Student: The target is acylphosphatase-1-like isoform X1 from Polyphaga: MVNSKFCLLFVFLGLKLSENEKVSDMNSDDKLFSVKFEIYGRVQGVFFRKYTQSEATKLGVKGWCRNTDRDTVEGTLEGSKKRLNAMKHWLQTKGSPKSRIDRAVFQDEHEIEGFTFDGFTSRSTVLVSEFHRTNQLSHIFG

The starting nanobody, numbered sequentially like the target, is: QVQLVESGGGLVQAGGSLRLSCAASGSIFIGNAMGWYRQAPGKQRELVAAITYSGRPYYADSVKGRFTLSRDNAKNTVYLQMNSLKPEDTAVYYCNVDGGDDYWGQGTQVTVSS

Backbone model:
């Protein structure tokens, strides 16, 4: 039997931990969320995407980011609420060493049933006409 | 094969000018920011200038007013015009595509003699 004192003592109201259940209690990251983001400022040409990927990987946040023709960086984050809040804080206040973050926008945050990305990736935008002119798949990751 | 080819380096007297070029092959030029970095012997590589996806440039304080960065999307090329050169501008200059971690050119030597 799982130690019912844990479940009961605290916030007894039915908080219950079981070794047989998923780690889905309120102390865990059992709920996953997806949120879209867009970051304004000096965020292109300063390795912002590389550092975003590094921080997301460190925090266990999955998703992607890319440069836009608005001179921003945009993407999607997936993770527990706690991990997403840590990632949002980093995107709002720190970024890469040479970046300057003027504004961060987060939109469409919603619960998801499972991860849809296999990690966190930095993407490039490839125009259809440029893609058509090339035979090399590796250039996509340019 | 993705390639970045720098050119335009050389030896120049203080106060002189050089124009560096970086031509990107493949499709990595479109939709990406481009940058110039430099590394002097015994020093860390430092940002010189970068130009955004939309073509807005920005510069390190040490080169503002002397260097001008531009991009020519039709030629997949960025240009760094370097005026009023100083001996402290002596370095290997590297082109970089801010579309991935490891896209650097081979570098071009700039040497400014007094």

Tutor: All structures and binding outcomes here come from computation, not measurement.

Student: Following Asp98Asn in the binder's CDR3, how does the variant compare with the parent sequence?

Tutor: It is predicted to bind far worse. Asp98 hydrogen-bonds to the backbone of the target's Gly45 and Val46, and through its own backbone to Arg49. With asparagine, the model finds no reliable pose. The similar size suggests that this target loop needs the charged carboxylate.

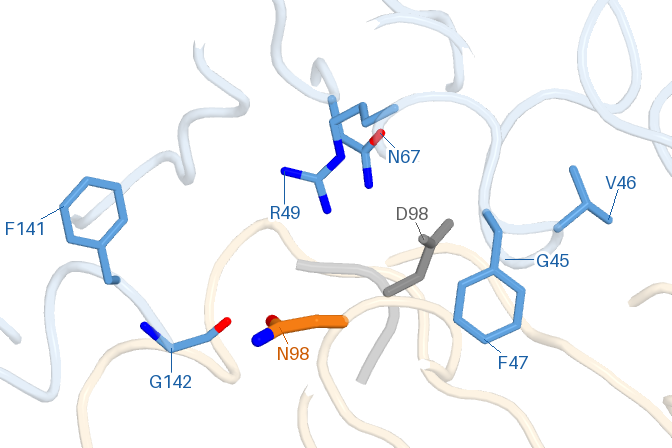
Asp98Asn overlaid on the parent's pose near Gly45, Val46 and Arg49, with the old side chain gray, the new one orange and target residues blue. Here and below, any dashes link polar atoms that lie close in one sampled model; some don't hold up in repeat predictions, and the text doesn't count them.

Student: Does Ile30Leu in CDR1 make this a better binder?

Tutor: No, it is predicted to be about the same, so Ile30 stays. Isoleucine rests against the target's Leu127, while leucine only grazes Thr125. That hydrophobic contact seems to contribute little.

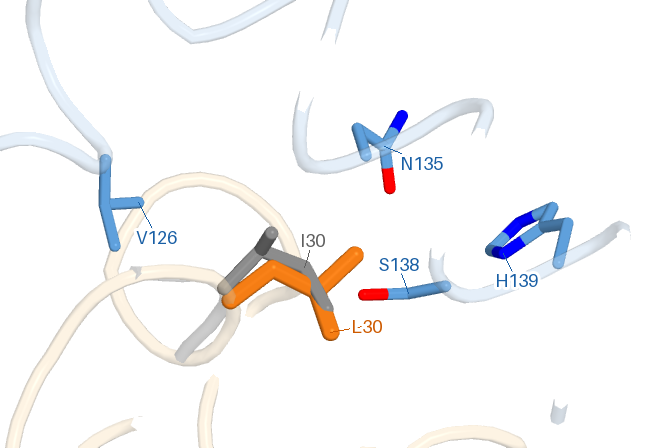
Ile30Leu, with the old binder overlaid on the new pose, near target Val126, Asn135, Ser138 and His139.

Student: Is Thr52Gln in CDR2 a gain, a loss or neutral?

Tutor: A large predicted loss. Thr52 nestles against the target's Gln44 and Asp71 and hydrogen-bonds to Asp71. The variant has no dependable placement, perhaps because glutamine is too long for a space that suits a short hydroxyl side chain.

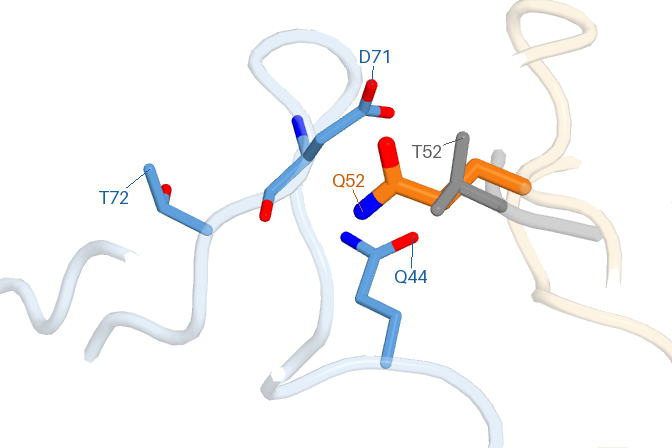
Thr52Gln overlaid on the parent's pose beside target Gln44, Asp71 and Thr72.

Student: What is the consequence of Tyr53Thr in CDR2 together with Asn96Ile in CDR3?

Tutor: Enhanced predicted binding, and this becomes the parent sequence. Tyr53 lies against the target's Thr68 and Asp69. Threonine keeps the backbone hydrogen bond to Gln44 and adds side-chain bonds to Gln44 and the Thr68 backbone. Ile96, like asparagine, contacts the target's Phe47, but offers the ring a nonpolar surface. The binder's Asp98 and Asp102 also gain contact with Phe47, and Asp98 forms a salt bridge with Arg49. Either replacement, or both, could be responsible.

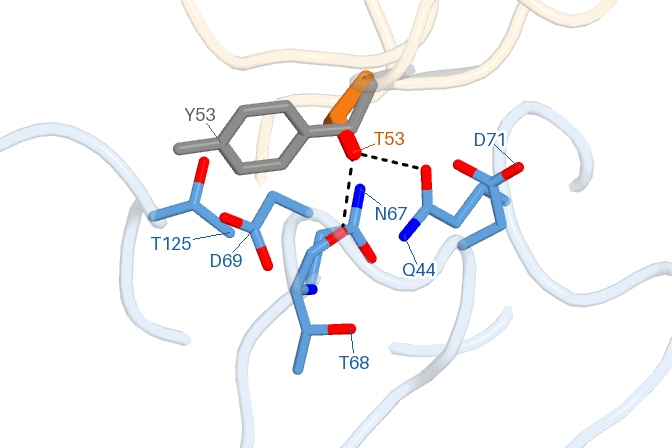
Tyr53Thr among target Gln44, Asn67, Thr68 and Asp69.

Student: Would swapping the parent sequence for the Val97Ile variant in CDR3 improve our hit?

Tutor: Yes, a predicted improvement, and it is carried forward. Both side chains merely brush the target's Phe47, so the contacts don't explain the gain.

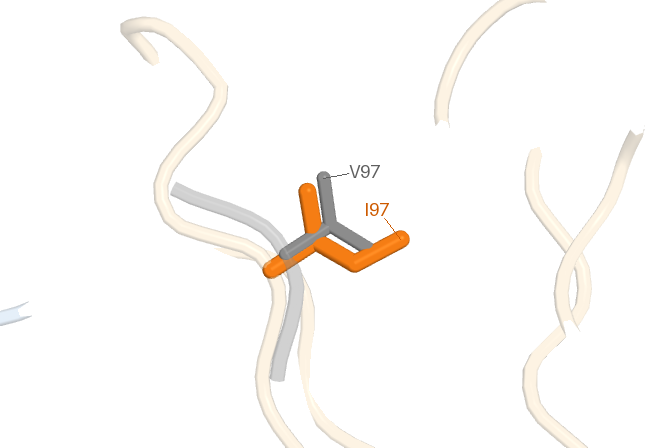
Val97Ile, with no target residue close enough to be drawn.

Student: Following Ile96Gln, how does the binder compare?

Tutor: Its modelled binding is far worse. Glutamine still meets the target's Phe47, but the pose shifts. The binder's Asn32 loses its hydrogen bond to Arg49, and Asp98 loses its bond to the Val46 backbone and its contact with Phe47. A nonpolar side chain at 96 probably seats the ring better.

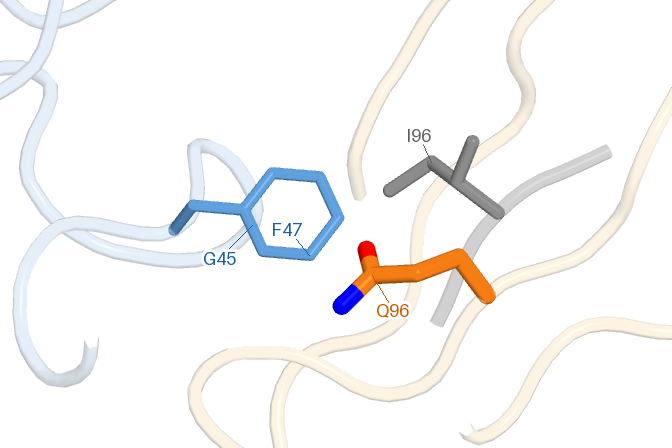
Ile96Gln beside target Gly45 and Phe47.

Student: Does Gly100Trp in CDR3 make a better binder?

Tutor: No, the prediction is a worse one. Gly100 skims the target's Arg49, Lys50 and Ser122, whereas tryptophan finds no lasting contact. The binder's Asp98 also loses its Arg49 salt bridge and its contacts with Val46 and Phe47, suggesting that the replacement disturbs CDR3.

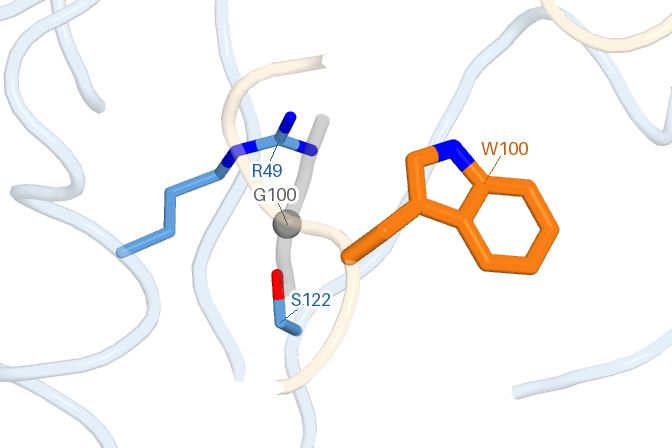
Gly100Trp near target Arg49 and Ser122.

Student: How would you label Thr53Tyr with Ile96Asn, which restores both starting residues?

Tutor: A large computed loss. Tyr53 gives up threonine's hydrogen bonds to the target's Gln44 and hardly reaches Asp71, while Asn96 only grazes Phe47. The binder's Ala50 gains contact with Gly45, but Asp102 no longer lies against Phe47 and Lys50. This supports the Thr53 and Ile96 pair without separating their contributions.

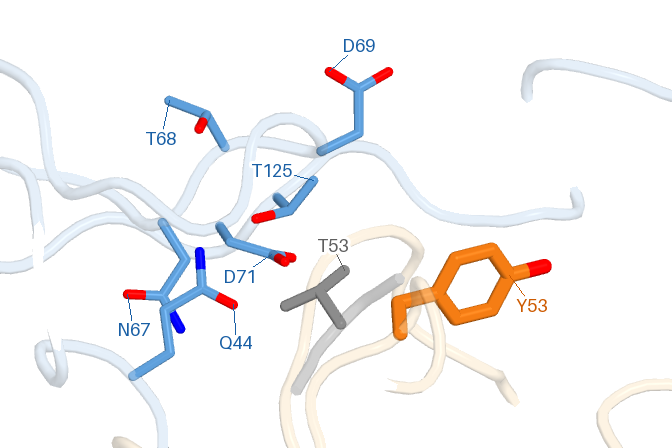
Thr53Tyr among target Gln44, Thr68, Asp69 and Asp71.

Student: What does Asp98Tyr do to binding?

Tutor: It sharply reduces predicted binding. In the parent sequence, Asp98 hydrogen-bonds to the target's backbone at Gly45, Val46 and Phe47 and pairs with Arg49. A bulky, neutral ring presumably cannot reproduce that arrangement, and no convincing pose emerges.

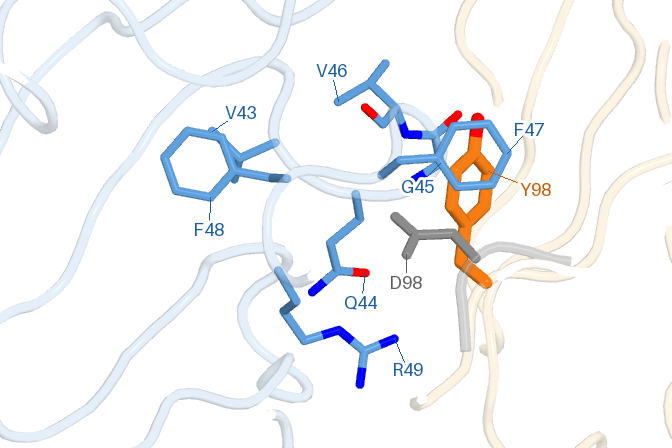
Asp98Tyr overlaid on the parent's pose at target Gly45, Val46, Phe47 and Arg49.

Student: Would moving to Thr52Asp improve our hit?

Tutor: No, it is a large predicted setback, with no trustworthy pose. Aspartate removes the hydroxyl that bonds to the target's Asp71 and would bring two negative charges together. Since neutral glutamine also fares badly, threonine's shape and hydroxyl probably matter beyond charge alone.

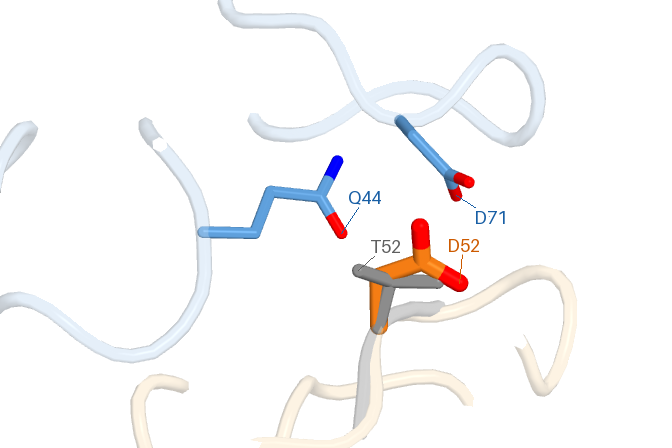
Thr52Asp overlaid on the parent's pose beside target Gln44 and Asp71.

Student: Following Asp102Glu in CDR3, how does the binder compare?

Tutor: It is predicted to bind far better, and becomes the parent sequence. Both residues lie against the target's Phe47 and Lys50 and form a salt bridge with Lys50. The extra methylene may let those interactions form with less strain, though the unchanged contacts don't explain so large a gain.

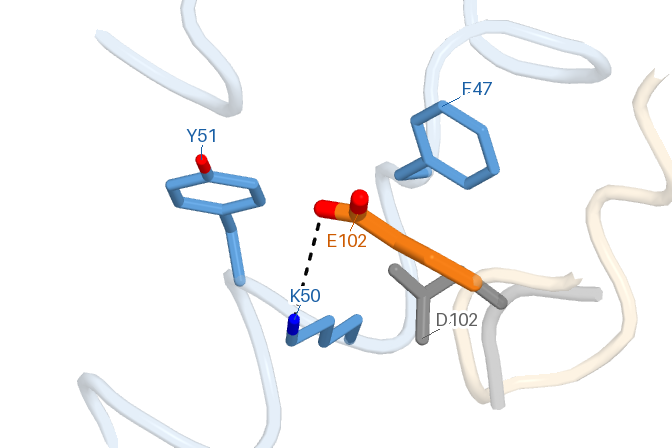
Asp102Glu beside target Phe47, Lys50 and Tyr51.

Student: Does Gly31Gln in CDR1, combined with Arg56Leu in CDR2, make a better binder?

Tutor: No, a worse one in the model. Gly31's backbone hydrogen bond to the target's Thr125 fades to a faint contact, as does Arg56's salt bridge with Asp71, which leucine has no charge to sustain. The binder's Thr53 also loses contact with Asn67. Neither replacement can be blamed alone.

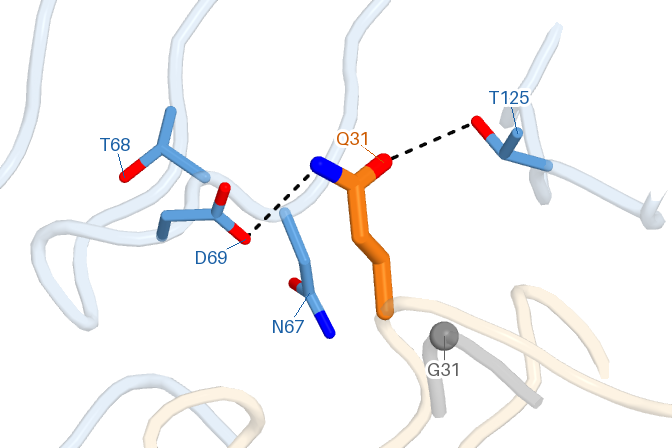
Gly31Gln near target Asn67, Thr68, Asp69 and Thr125.

Student: Is Gly100Asp a gain, a loss or neutral?

Tutor: A predicted loss. Like glycine, aspartate makes only glancing contacts, here with the target's Arg49, Gln53 and Ser122. The binder's Gly99 gains a backbone hydrogen bond to Arg49, and Asp101 a salt bridge with Lys50, so the contacts don't account for the decline.

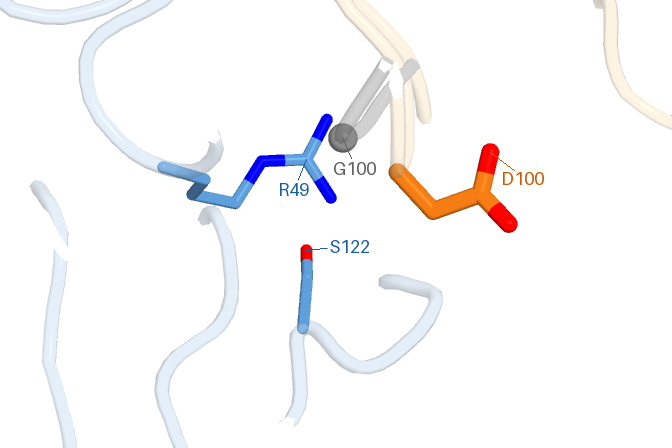
Gly100Asp near target Arg49 and Ser122.

Student: What is the consequence of Gly100Ala?

Tutor: Reduced predicted binding. Alanine brushes the same target residues as aspartate, and the binder's Gly99 and Asp101 gain the same bonds. However, Glu102 loses its salt bridge with Lys50, and Thr53 its contact with Asn67. With large, charged and small replacements all worse, CDR3 may need a backbone shape that glycine adopts most easily.

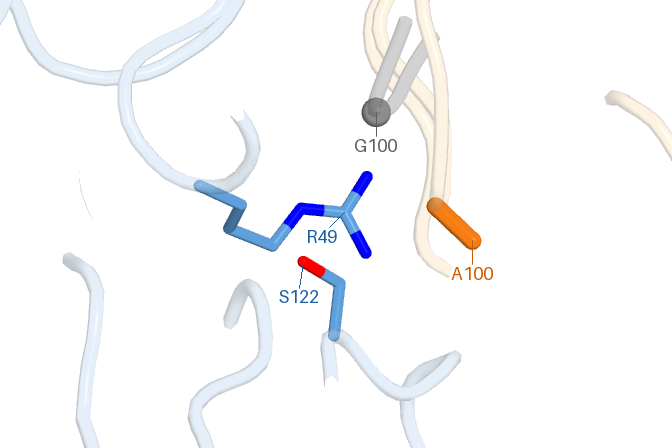
Gly100Ala near target Arg49 and Ser122.

Student: Would swapping in Asp98Gln improve our hit?

Tutor: No, it is a large computed setback, and the model cannot place the binder with confidence. Glutamine is longer and lacks the charge with which Asp98 engages the target's Arg49 and the backbone from Gly45 to Phe47. As with asparagine and tyrosine, losing the carboxylate is the likely cause.

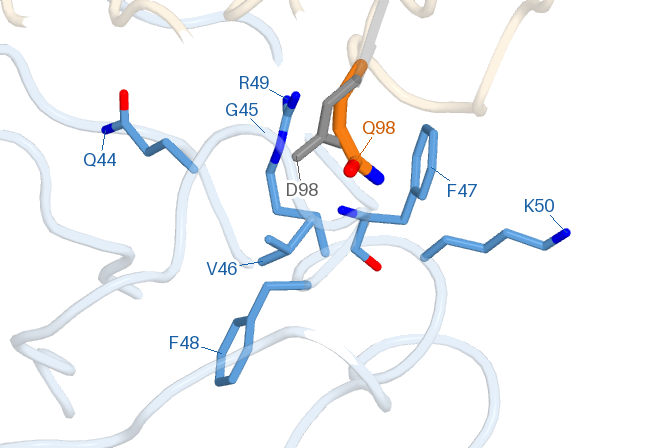
Asp98Gln overlaid on the parent's pose at target Gly45, Val46, Phe47 and Arg49.

Student: Which design is best overall?

Tutor: The one carrying Tyr53Thr, Asn96Ile, Val97Ile and Asp102Glu. It has a confidently modelled interface and is predicted to bind far better than the start: QVQLVESGGGLVQAGGSLRLSCAASGSIFIGNAMGWYRQAPGKQRELVAAITTSGRPYYADSVKGRFTLSRDNAKNTVYLQMNSLKPEDTAVYYCIIDGGDEYWGQGTQVTVSS

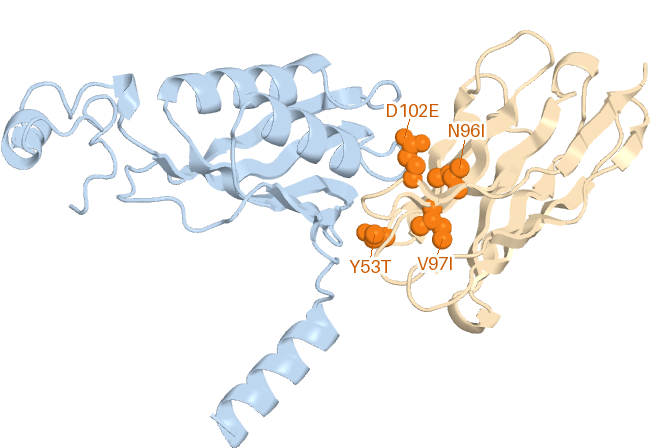
The final complex, with the target pale blue, the binder pale orange and side chains that differ from the start as orange spheres.

Student: What does this target want from a binder?

Tutor: The predictions favor a close fit around the target's stretch from Gln44 to Lys50. Binder position 98 wants aspartate, bonding to the loop backbone and pairing with Arg49. The target's Phe47 favors nonpolar Ile96, alongside the framework's Tyr37 and Trp104. At 102, glutamate is strongly preferred to aspartate against Phe47 and Lys50, and at 97 isoleucine is preferred to valine, for unclear reasons.

In CDR2, the predictions favor short hydroxyl side chains. Thr52 and Ser54 bond to the target's Asp71, and Thr53, supported only in combination with Ile96, bonds to Gln44 and Thr68. Arg56 supplies a positive charge opposite Asp71.

They argue against neutral replacements at 98, longer or acidic side chains at 52, polar amides at 96, adding a side chain at 100, and changing Gly31 and Arg56 together.